Biochemist: The target is a CoA-binding domain-containing protein from Elusimicrobiaceae.

Target sequence: MYENKTIAVFGVSADPSKYGYKIFKTLLDKGFRVFGINPKGGQVAGQTVFKELAFLPVKPDVAIMVIPPAALEGAVRQCAAAGVKEIWFQPGAQSAQAHEQAVNAGMEAVDSCFMADNGLW

Starting minibinder: GEEEEARAILELYNRYGSFEEMFRDRFGTERNLLRAYRALRAVRRLARRSGIYDDEFFDQLSYAIDMYSDWADDEDFESAYFGDDFFRRR

Modelled complex:
């Protein structure tokens, strides 16, 4: 279903024990076109991490949110500006306001674990 | 106290029937990452003692706790997303 989609993961982590790393690394290993977004930049799993969506070399189709709820407003705004169609708020990265914001911007919003719901781990 | 807060949060789960609705109600606007982390852990302890048997709830709750453990301990993360001074006040 997502094999031909470009995926952006917000909140990637360099720590292999963390979900931000595990989601990103698993998608990479399964051959998905996935990019990591973190205001700190840097590298994760040998891949450049971009500070915001505008710097990606291609338009993302799907976004996965692995950031605290208070940071979601700005991330959703980036997704809307980039033309993201579908946004997934991971458990712990959810707010009613961010969900409504995404829907109002024309995105499909899902409050659930992307990896679990799609059988990716 | 922490126990009383955890009980109030668990009542939201009992009322809504889902992790995501409980979480969005109590934690969706919470800016204190360490406080959120502690509250989520207290909810898990109380839910286990209360005989709640909902695997999906516990999976999502544990997922959230693990993510908050990252965020609450990462001072660069808080600074990058929220500004240093905001999250040092608790």
């Amino acid at each position: 279903m997502y094999e031909n989609k470009t995926i952006a993961v917000f909140g990637v982590s360099a720590d292999p024990s963390k979900y931000g790393y595990k989601i990103f690394k698993t998608l990479l290993d399964k051959g998905f076109r996935v990019f990591g977004i973190n205001p700190k930049g840097g590298q994760v799993a040998g891949q450049t991490v971009f500070k915001e969506l505008a710097f990606l070399p291609v338009k993302p189709d799907v976004a996965i949110m692995v950031i605290p709820p208070a940071a979601l407003e700005g991330a959703v705004r980036q997704c809307a500006a980039a033309g993201v169609k579908e946004i997934w708020f991971q458990p712990g990265a959810q707010s009613a306001q961010a969900h409504e914001q995404a829907v109002n911007a024309g995105m499909e919003a899902v409050d659930s674990c992307f990896m679990a719901d799609n059988g990716l781990w | 106290g922490e126990e009383e807060e955890a009980r109030a949060i668990l009542e939201l789960y009992n009322r809504y029937g889902s992790f995501e609705e409980m979480f969005r109600d109590r934690f969706g606007t919470e800016r204190n990452l360490l406080r959120a982390y502690r509250a989520l852990r207290a909810v898990r302890r109380l839910a286990r003692r209360s005989g709640i048997y909902d695997d999906e709830f516990f999976d999502q709750l544990s997922y959230a706790i693990d993510m908050y453990s990252d965020w609450a301990d990462d001072e660069d993360f808080e600074s990058a997303y929220f500004g240093d001074d905001f999250f040092r006040r608790r």

All structures and outcomes here come from calculation, not from experiment.

What happens with Phe19Trp, Ala64Thr and Tyr68Met together?

Structural biologist: The binder's Phe19 rests on target Pro91, Ala64 grazes Pro91 and Gly92, and Tyr68 lies against Gly92. The variant is predicted to weaken binding. Trp19 has no lasting target contact, Thr64 and Met68 make only faint ones, and binder Gln60 leaves Pro91. Looser coverage of this target loop may be the cost, though no single substitution can be blamed.

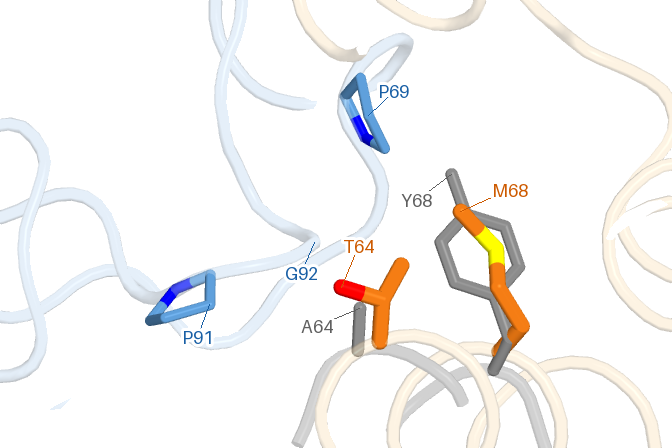
Tyr68Met and Ala64Thr near target Pro69, Pro91 and Gly92, with old side chains gray, new ones orange and target residues blue. Here and below, any dashes link polar atoms that lie close in one sampled model; the description keeps to bonds found in a majority of the models.

Biochemist: What about Glu20Asn?

Structural biologist: Binder Glu20 sits against target Asp111. Computed binding goes down. Asn20 only brushes Gln94 and Asp111, and despite new contacts elsewhere, binder Phe19 and Gln60 both lose target Pro91. Asparagine is a poor helix former and may unsettle this second helix.

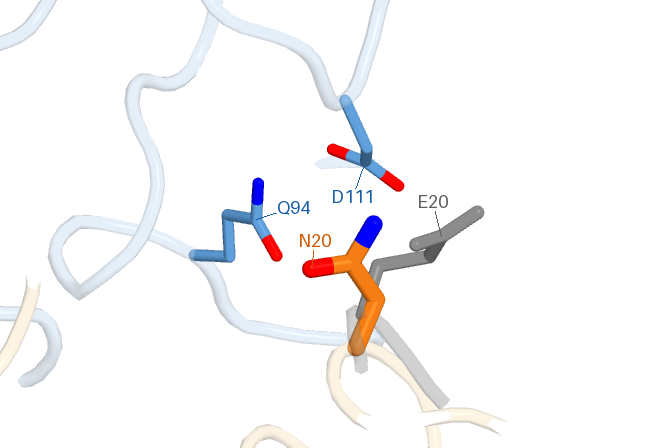
Glu20Asn beside target Gln94 and Asp111.

Biochemist: And Leu33Phe, in the third helix?

Structural biologist: Binder Leu33 leans on target Pro68. The substitution is predicted to impair binding severely. No reliable bound arrangement emerges, so I can only suggest that the rigid ring is too bulky for the space.

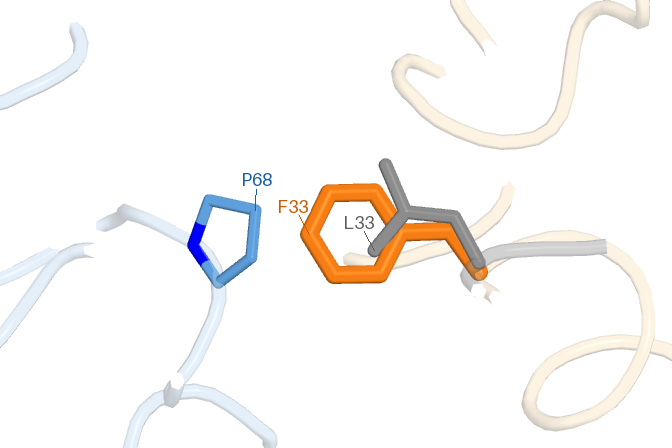
Leu33Phe near target Pro68, overlaid on the earlier design's pose.

Biochemist: What does Gln60Asp do?

Structural biologist: Gln60, in the binder's fourth helix, touches target Pro91. Computed binding drops sharply, and the binder's placement becomes uncertain. A short, charged side chain may be hard to accommodate in this particular sequence, but there are no dependable contacts to confirm that.

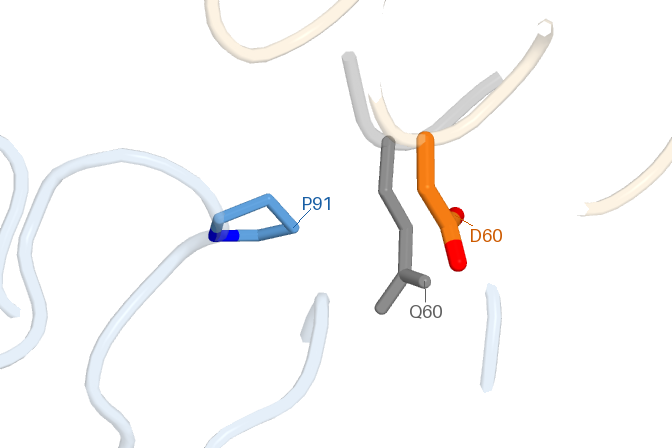
Gln60Asp beside target Pro91.

Biochemist: How does Tyr68Ser fare?

Structural biologist: Binder Tyr68 covers target Gly92. Serine is predicted to weaken binding greatly, leaving no trustworthy model of the complex. Glycine exposes flat backbone that a ring can lie across, and serine is probably too small to do that.

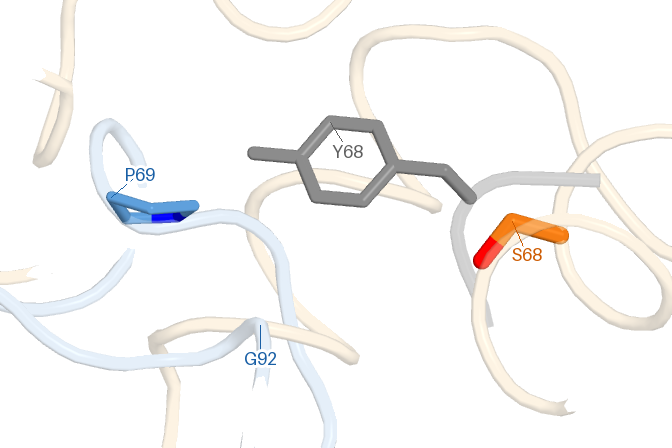
Tyr68Ser near target Pro69 and Gly92, overlaid on the earlier design's pose.

Biochemist: What about Arg24Ile?

Structural biologist: Binder Arg24 runs along target Gln94, Ser95 and Ala96 and forms a salt bridge with Asp111. Computed binding falls steeply, with no well-defined docking. Isoleucine has neither the reach nor the positive charge for that bridge, which is a likely explanation.

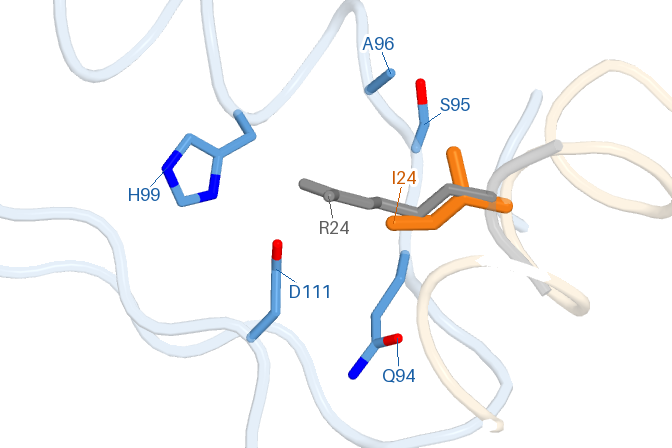
Arg24Ile with target Gln94, Ser95, Ala96, His99 and Asp111.

Biochemist: Suppose Gln60Met, Trp71His and Phe82Leu come together.

Structural biologist: Binder Gln60 meets target Pro91; Trp71 spans Val66, Ile67, Pro68, Gly92 and Ala93; and Phe82 contacts Pro68, Ala70 and Ala71. The combination is predicted to impair binding badly, and the model cannot settle on a placement. Shrinking two aromatics plausibly removes much nonpolar contact, but the three effects cannot be separated.

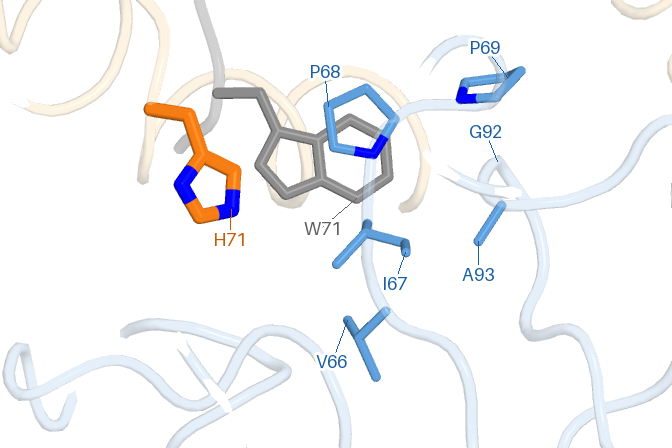
Trp71His with target Val66, Ile67, Pro68, Pro69, Gly92 and Ala93.

Biochemist: And Gln60Leu alone?

Structural biologist: The baseline is still the starting design, with Gln60 against target Pro91. Computed binding goes down. Leu60 keeps that contact, but binder Phe19 loses its own, so the branched side chain may displace a neighbor sharing the proline.

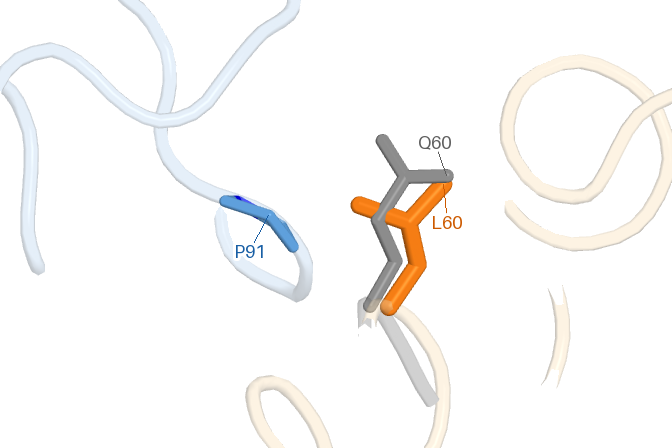
Gln60Leu beside target Pro91.

Biochemist: What does Glu20Ala give?

Structural biologist: Binder Glu20 places its acid near another, target Asp111. Alanine is predicted to strengthen binding, and this variant becomes the baseline. Ala20 still touches Asp111, though binder Arg90 now approaches the like-charged target Arg77. Charge relief cannot be the whole reason, since asparagine is neutral too; alanine's small size and preference for helices probably matter.

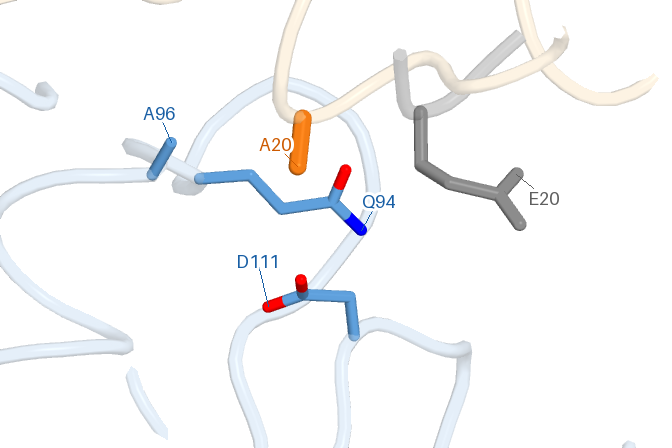
Glu20Ala with target Gln94, Ala96 and Asp111.

Biochemist: On that baseline, what about Asp66Gly, Glu75Ile and Phe87Tyr?

Structural biologist: Binder Asp66 contacts target Tyr19, Glu75 has no regular partner, and Phe87 skims target Ala71, Gly74 and Arg77. Computed binding is essentially unchanged, so none is kept. Gly66 hardly reaches Tyr19, and Ile75 and Tyr87 hold no contact. Binder Tyr63 gains a hydrogen bond to target Gln90 while Met67 loses that residue, so gains and losses may cancel.

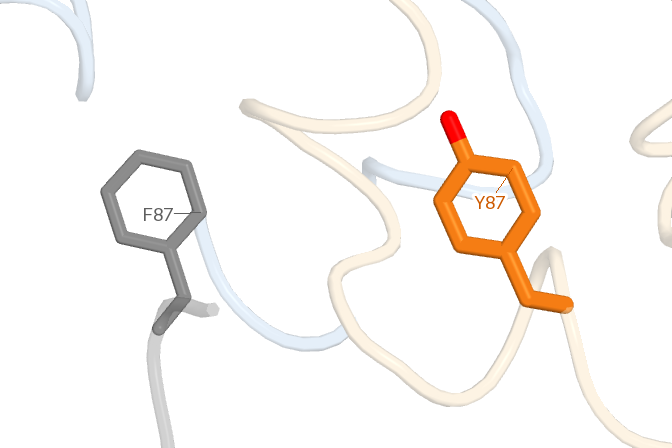
Phe87Tyr, with the old binder overlaid on the new pose and no target residue close enough to draw.

Biochemist: What happens with Ala20Met?

Structural biologist: Binder Ala20 tucks against target Asp111. Methionine is predicted to weaken binding substantially. It loses Asp111 and merely grazes Gln94. Some contacts form elsewhere, but binder Phe23, Tyr63 and Met67 lose target Gln94, Cys113 and Gln90, respectively. The longer side chain seems to shift the binder, which fits a preference for something small here.

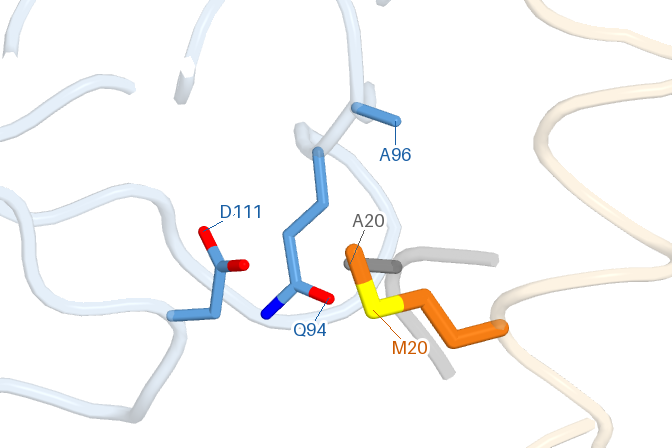
Ala20Met with target Gln94, Ala96 and Asp111.

Biochemist: And Ile52Arg?

Structural biologist: Ile52 lies in a binder loop with no persistent target contact. The prediction leaves binding about level, and the baseline stands. Arg52 finds no partner either, which probably explains the indifference, although a few contacts shift elsewhere.

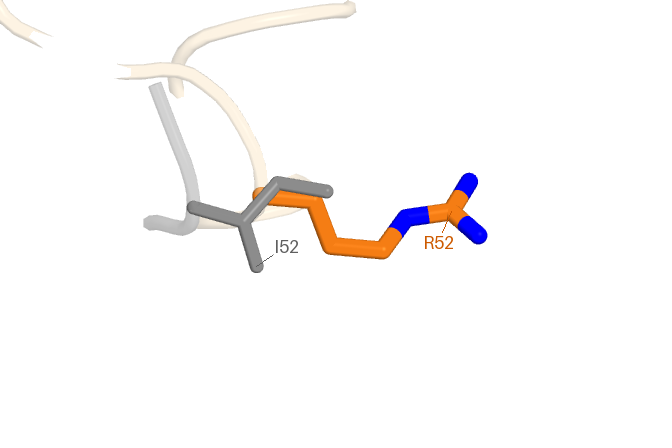
Ile52Arg, with no target residue close enough to draw.

Biochemist: What about Tyr16Leu, Gln60Asp and Ser62Asp together?

Structural biologist: Binder Tyr16 and Ser62 do not engage the target, and Gln60 only brushes target Pro91 in this baseline. Computed binding goes up, and all three are carried forward. Asp60 sits against Pro91, while Leu16 and Asp62 make no steady contact. Binder Tyr63 gains a hydrogen bond to target Gln90, and binder Arg90 moves away from target Arg77. Gln60Asp alone is strongly unfavorable in the starting design, so its effect seems to depend on the surrounding sequence, and no one substitution earns the credit.

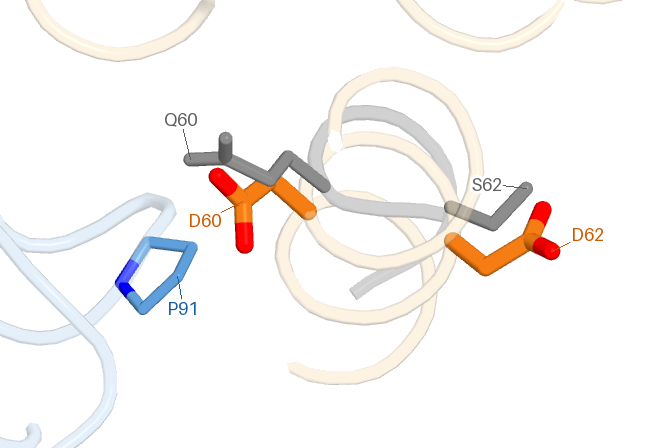
Gln60Asp and Ser62Asp, shown with target Pro91.

Biochemist: What does Asp25Arg do?

Structural biologist: Asp25, in the binder's second helix, has no stable target contact. Reversing its charge is predicted to impair binding. Arg25 has no partner on the target either, so the contacts do not explain the result.

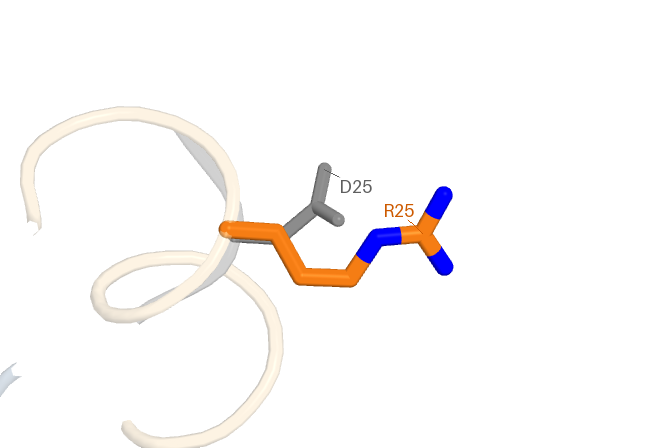
Asp25Arg, with no target residue near enough to show.

Biochemist: How about Tyr63Ile?

Structural biologist: Binder Tyr63 touches target Tyr19, Gln90, Pro91 and Cys113, and hydrogen-bonds to Gln90. Isoleucine is predicted to improve binding and joins the baseline. It gives up Gln90 but keeps the other three. Binder Asp66 now hydrogen-bonds to the backbone of target Tyr19, and Ser69 to target Lys18, while binder Asp70 loses its bonds to both. A compact nonpolar side chain may let the helix seat better, outweighing the lost hydrogen bonds.

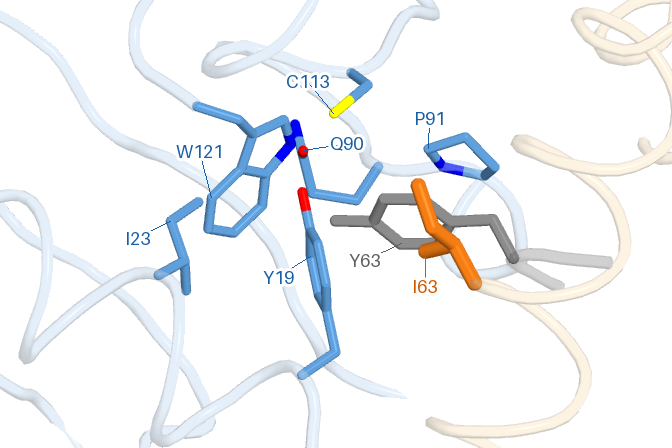
Tyr63Ile among target Tyr19, Ile23, Gln90, Pro91, Cys113 and Trp121.

Biochemist: And Ile63Met with Ala64Val and Ala80Ile?

Structural biologist: Binder Ile63 contacts target Tyr19, Pro91 and Cys113; Ala64 skims Pro91 and Gly92; and Ala80 now rests on Lys40. Computed binding goes down a long way. Met63 retains only Pro91, Val64 presses on Gly92, and Ile80 adds Pro39. New hydrogen bonds appear, but binder Phe19 and Asp60 lose target Pro91, and Phe23 loses Gln94. Added bulk may pry the helices off that loop, though the culprit is not isolated.

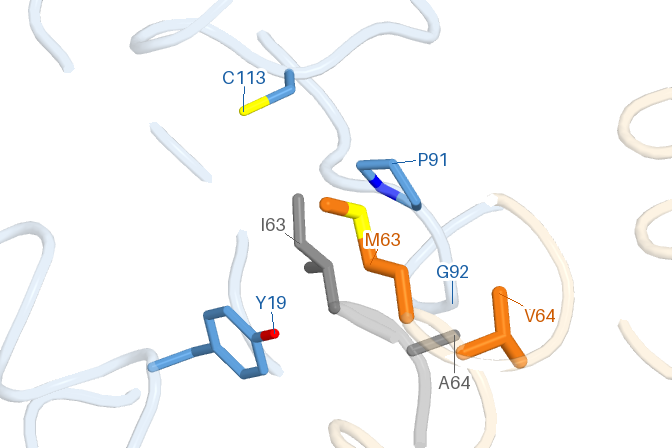
Ile63Met and Ala64Val with target Tyr19, Pro91, Gly92 and Cys113.

Biochemist: What about Ile63Arg?

Structural biologist: Binder Ile63 sits among target Tyr19, Pro91 and Cys113. Arginine is predicted to weaken binding. It reaches the same three residues, while binder Met67 trades target Ala93 for Pro91. The likely cost is putting a charge into a largely nonpolar patch.

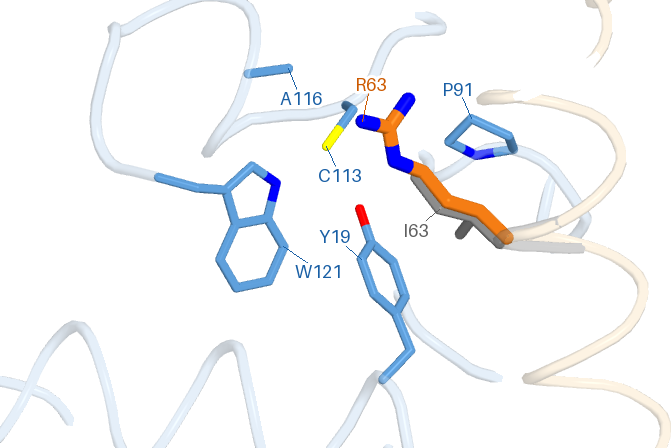
Ile63Arg among target Tyr19, Pro91, Cys113, Ala116 and Trp121.

Biochemist: And Phe77Leu?

Structural biologist: Phe77, in the binder's fifth helix, lies against target Pro68. Computed binding holds roughly steady, so phenylalanine stays. Leu77 makes the same contact, suggesting that nonpolar surface matters here more than an aromatic ring.

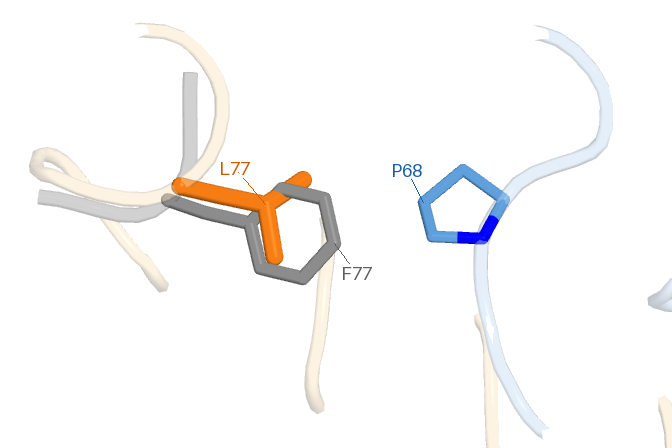
Phe77Leu beside target Pro68.

Biochemist: What happens with Ala80Pro?

Structural biologist: Binder Ala80 touches target Lys40. Proline is predicted to impair binding. Pro80 meets target Pro39 instead, binder Asp74 loses its salt bridge to Lys40, and Phe77 leaves target Pro68. Proline cannot donate a backbone hydrogen bond and probably distorts this helix.

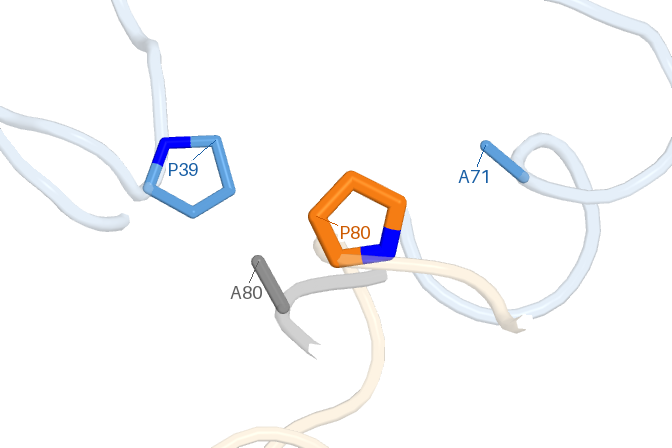
Ala80Pro near target Pro39 and Ala71, with the old binder overlaid on the new pose.

Biochemist: Which design comes out best overall?

Structural biologist: The one carrying Tyr16Leu, Glu20Ala, Gln60Asp, Ser62Asp and Tyr63Ile. Its predicted binding is far stronger than the starting design's, and its interface is modelled with confidence.

Final sequence: GEEEEARAILELYNRLGSFAEMFRDRFGTERNLLRAYRALRAVRRLARRSGIYDDEFFDDLDIAIDMYSDWADDEDFESAYFGDDFFRRR

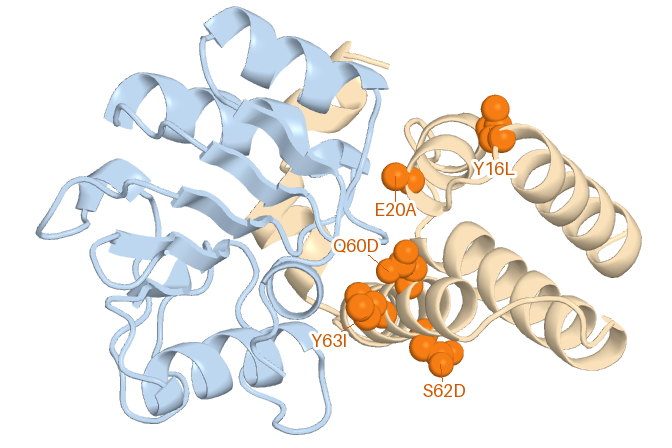
The final complex, with the target pale blue, the binder pale orange and side chains that differ from the start as orange spheres.

Biochemist: So what does this target want from a binder?

Structural biologist: The predictions favor nonpolar coverage of two proline-bearing stretches. Around target Pro91 and Gly92, that comes from binder Phe19, Phe23, Met67 and Tyr68, plus a compact hydrophobic residue at 63, where isoleucine does best of those tried. From target Val66 to Ala71, it comes mainly from binder Leu33, Trp71, Phe77, Tyr81 and Phe82, with leucine also acceptable at 77.

Polar contacts border this core. Binder Arg24 pairs with target Asp111, with a small alanine favored nearby at 20. Binder Asp74 pairs with target Lys40, and binder Asp66, Ser69 and Asp70 hydrogen-bond to the target loop and helix start at Ser13, Lys18 and Tyr19. Several of these roles rest on the modelled structure alone, and aspartate at binder position 60 is supported only alongside the other retained substitutions.

The predictions argue against asparagine or methionine at binder position 20, isoleucine at 24, arginine at 25 or 63, phenylalanine at 33, serine at 68 and proline at 80. They favor judging each substitution across the whole interface, because a side chain can keep its own contacts while costing its neighbors theirs.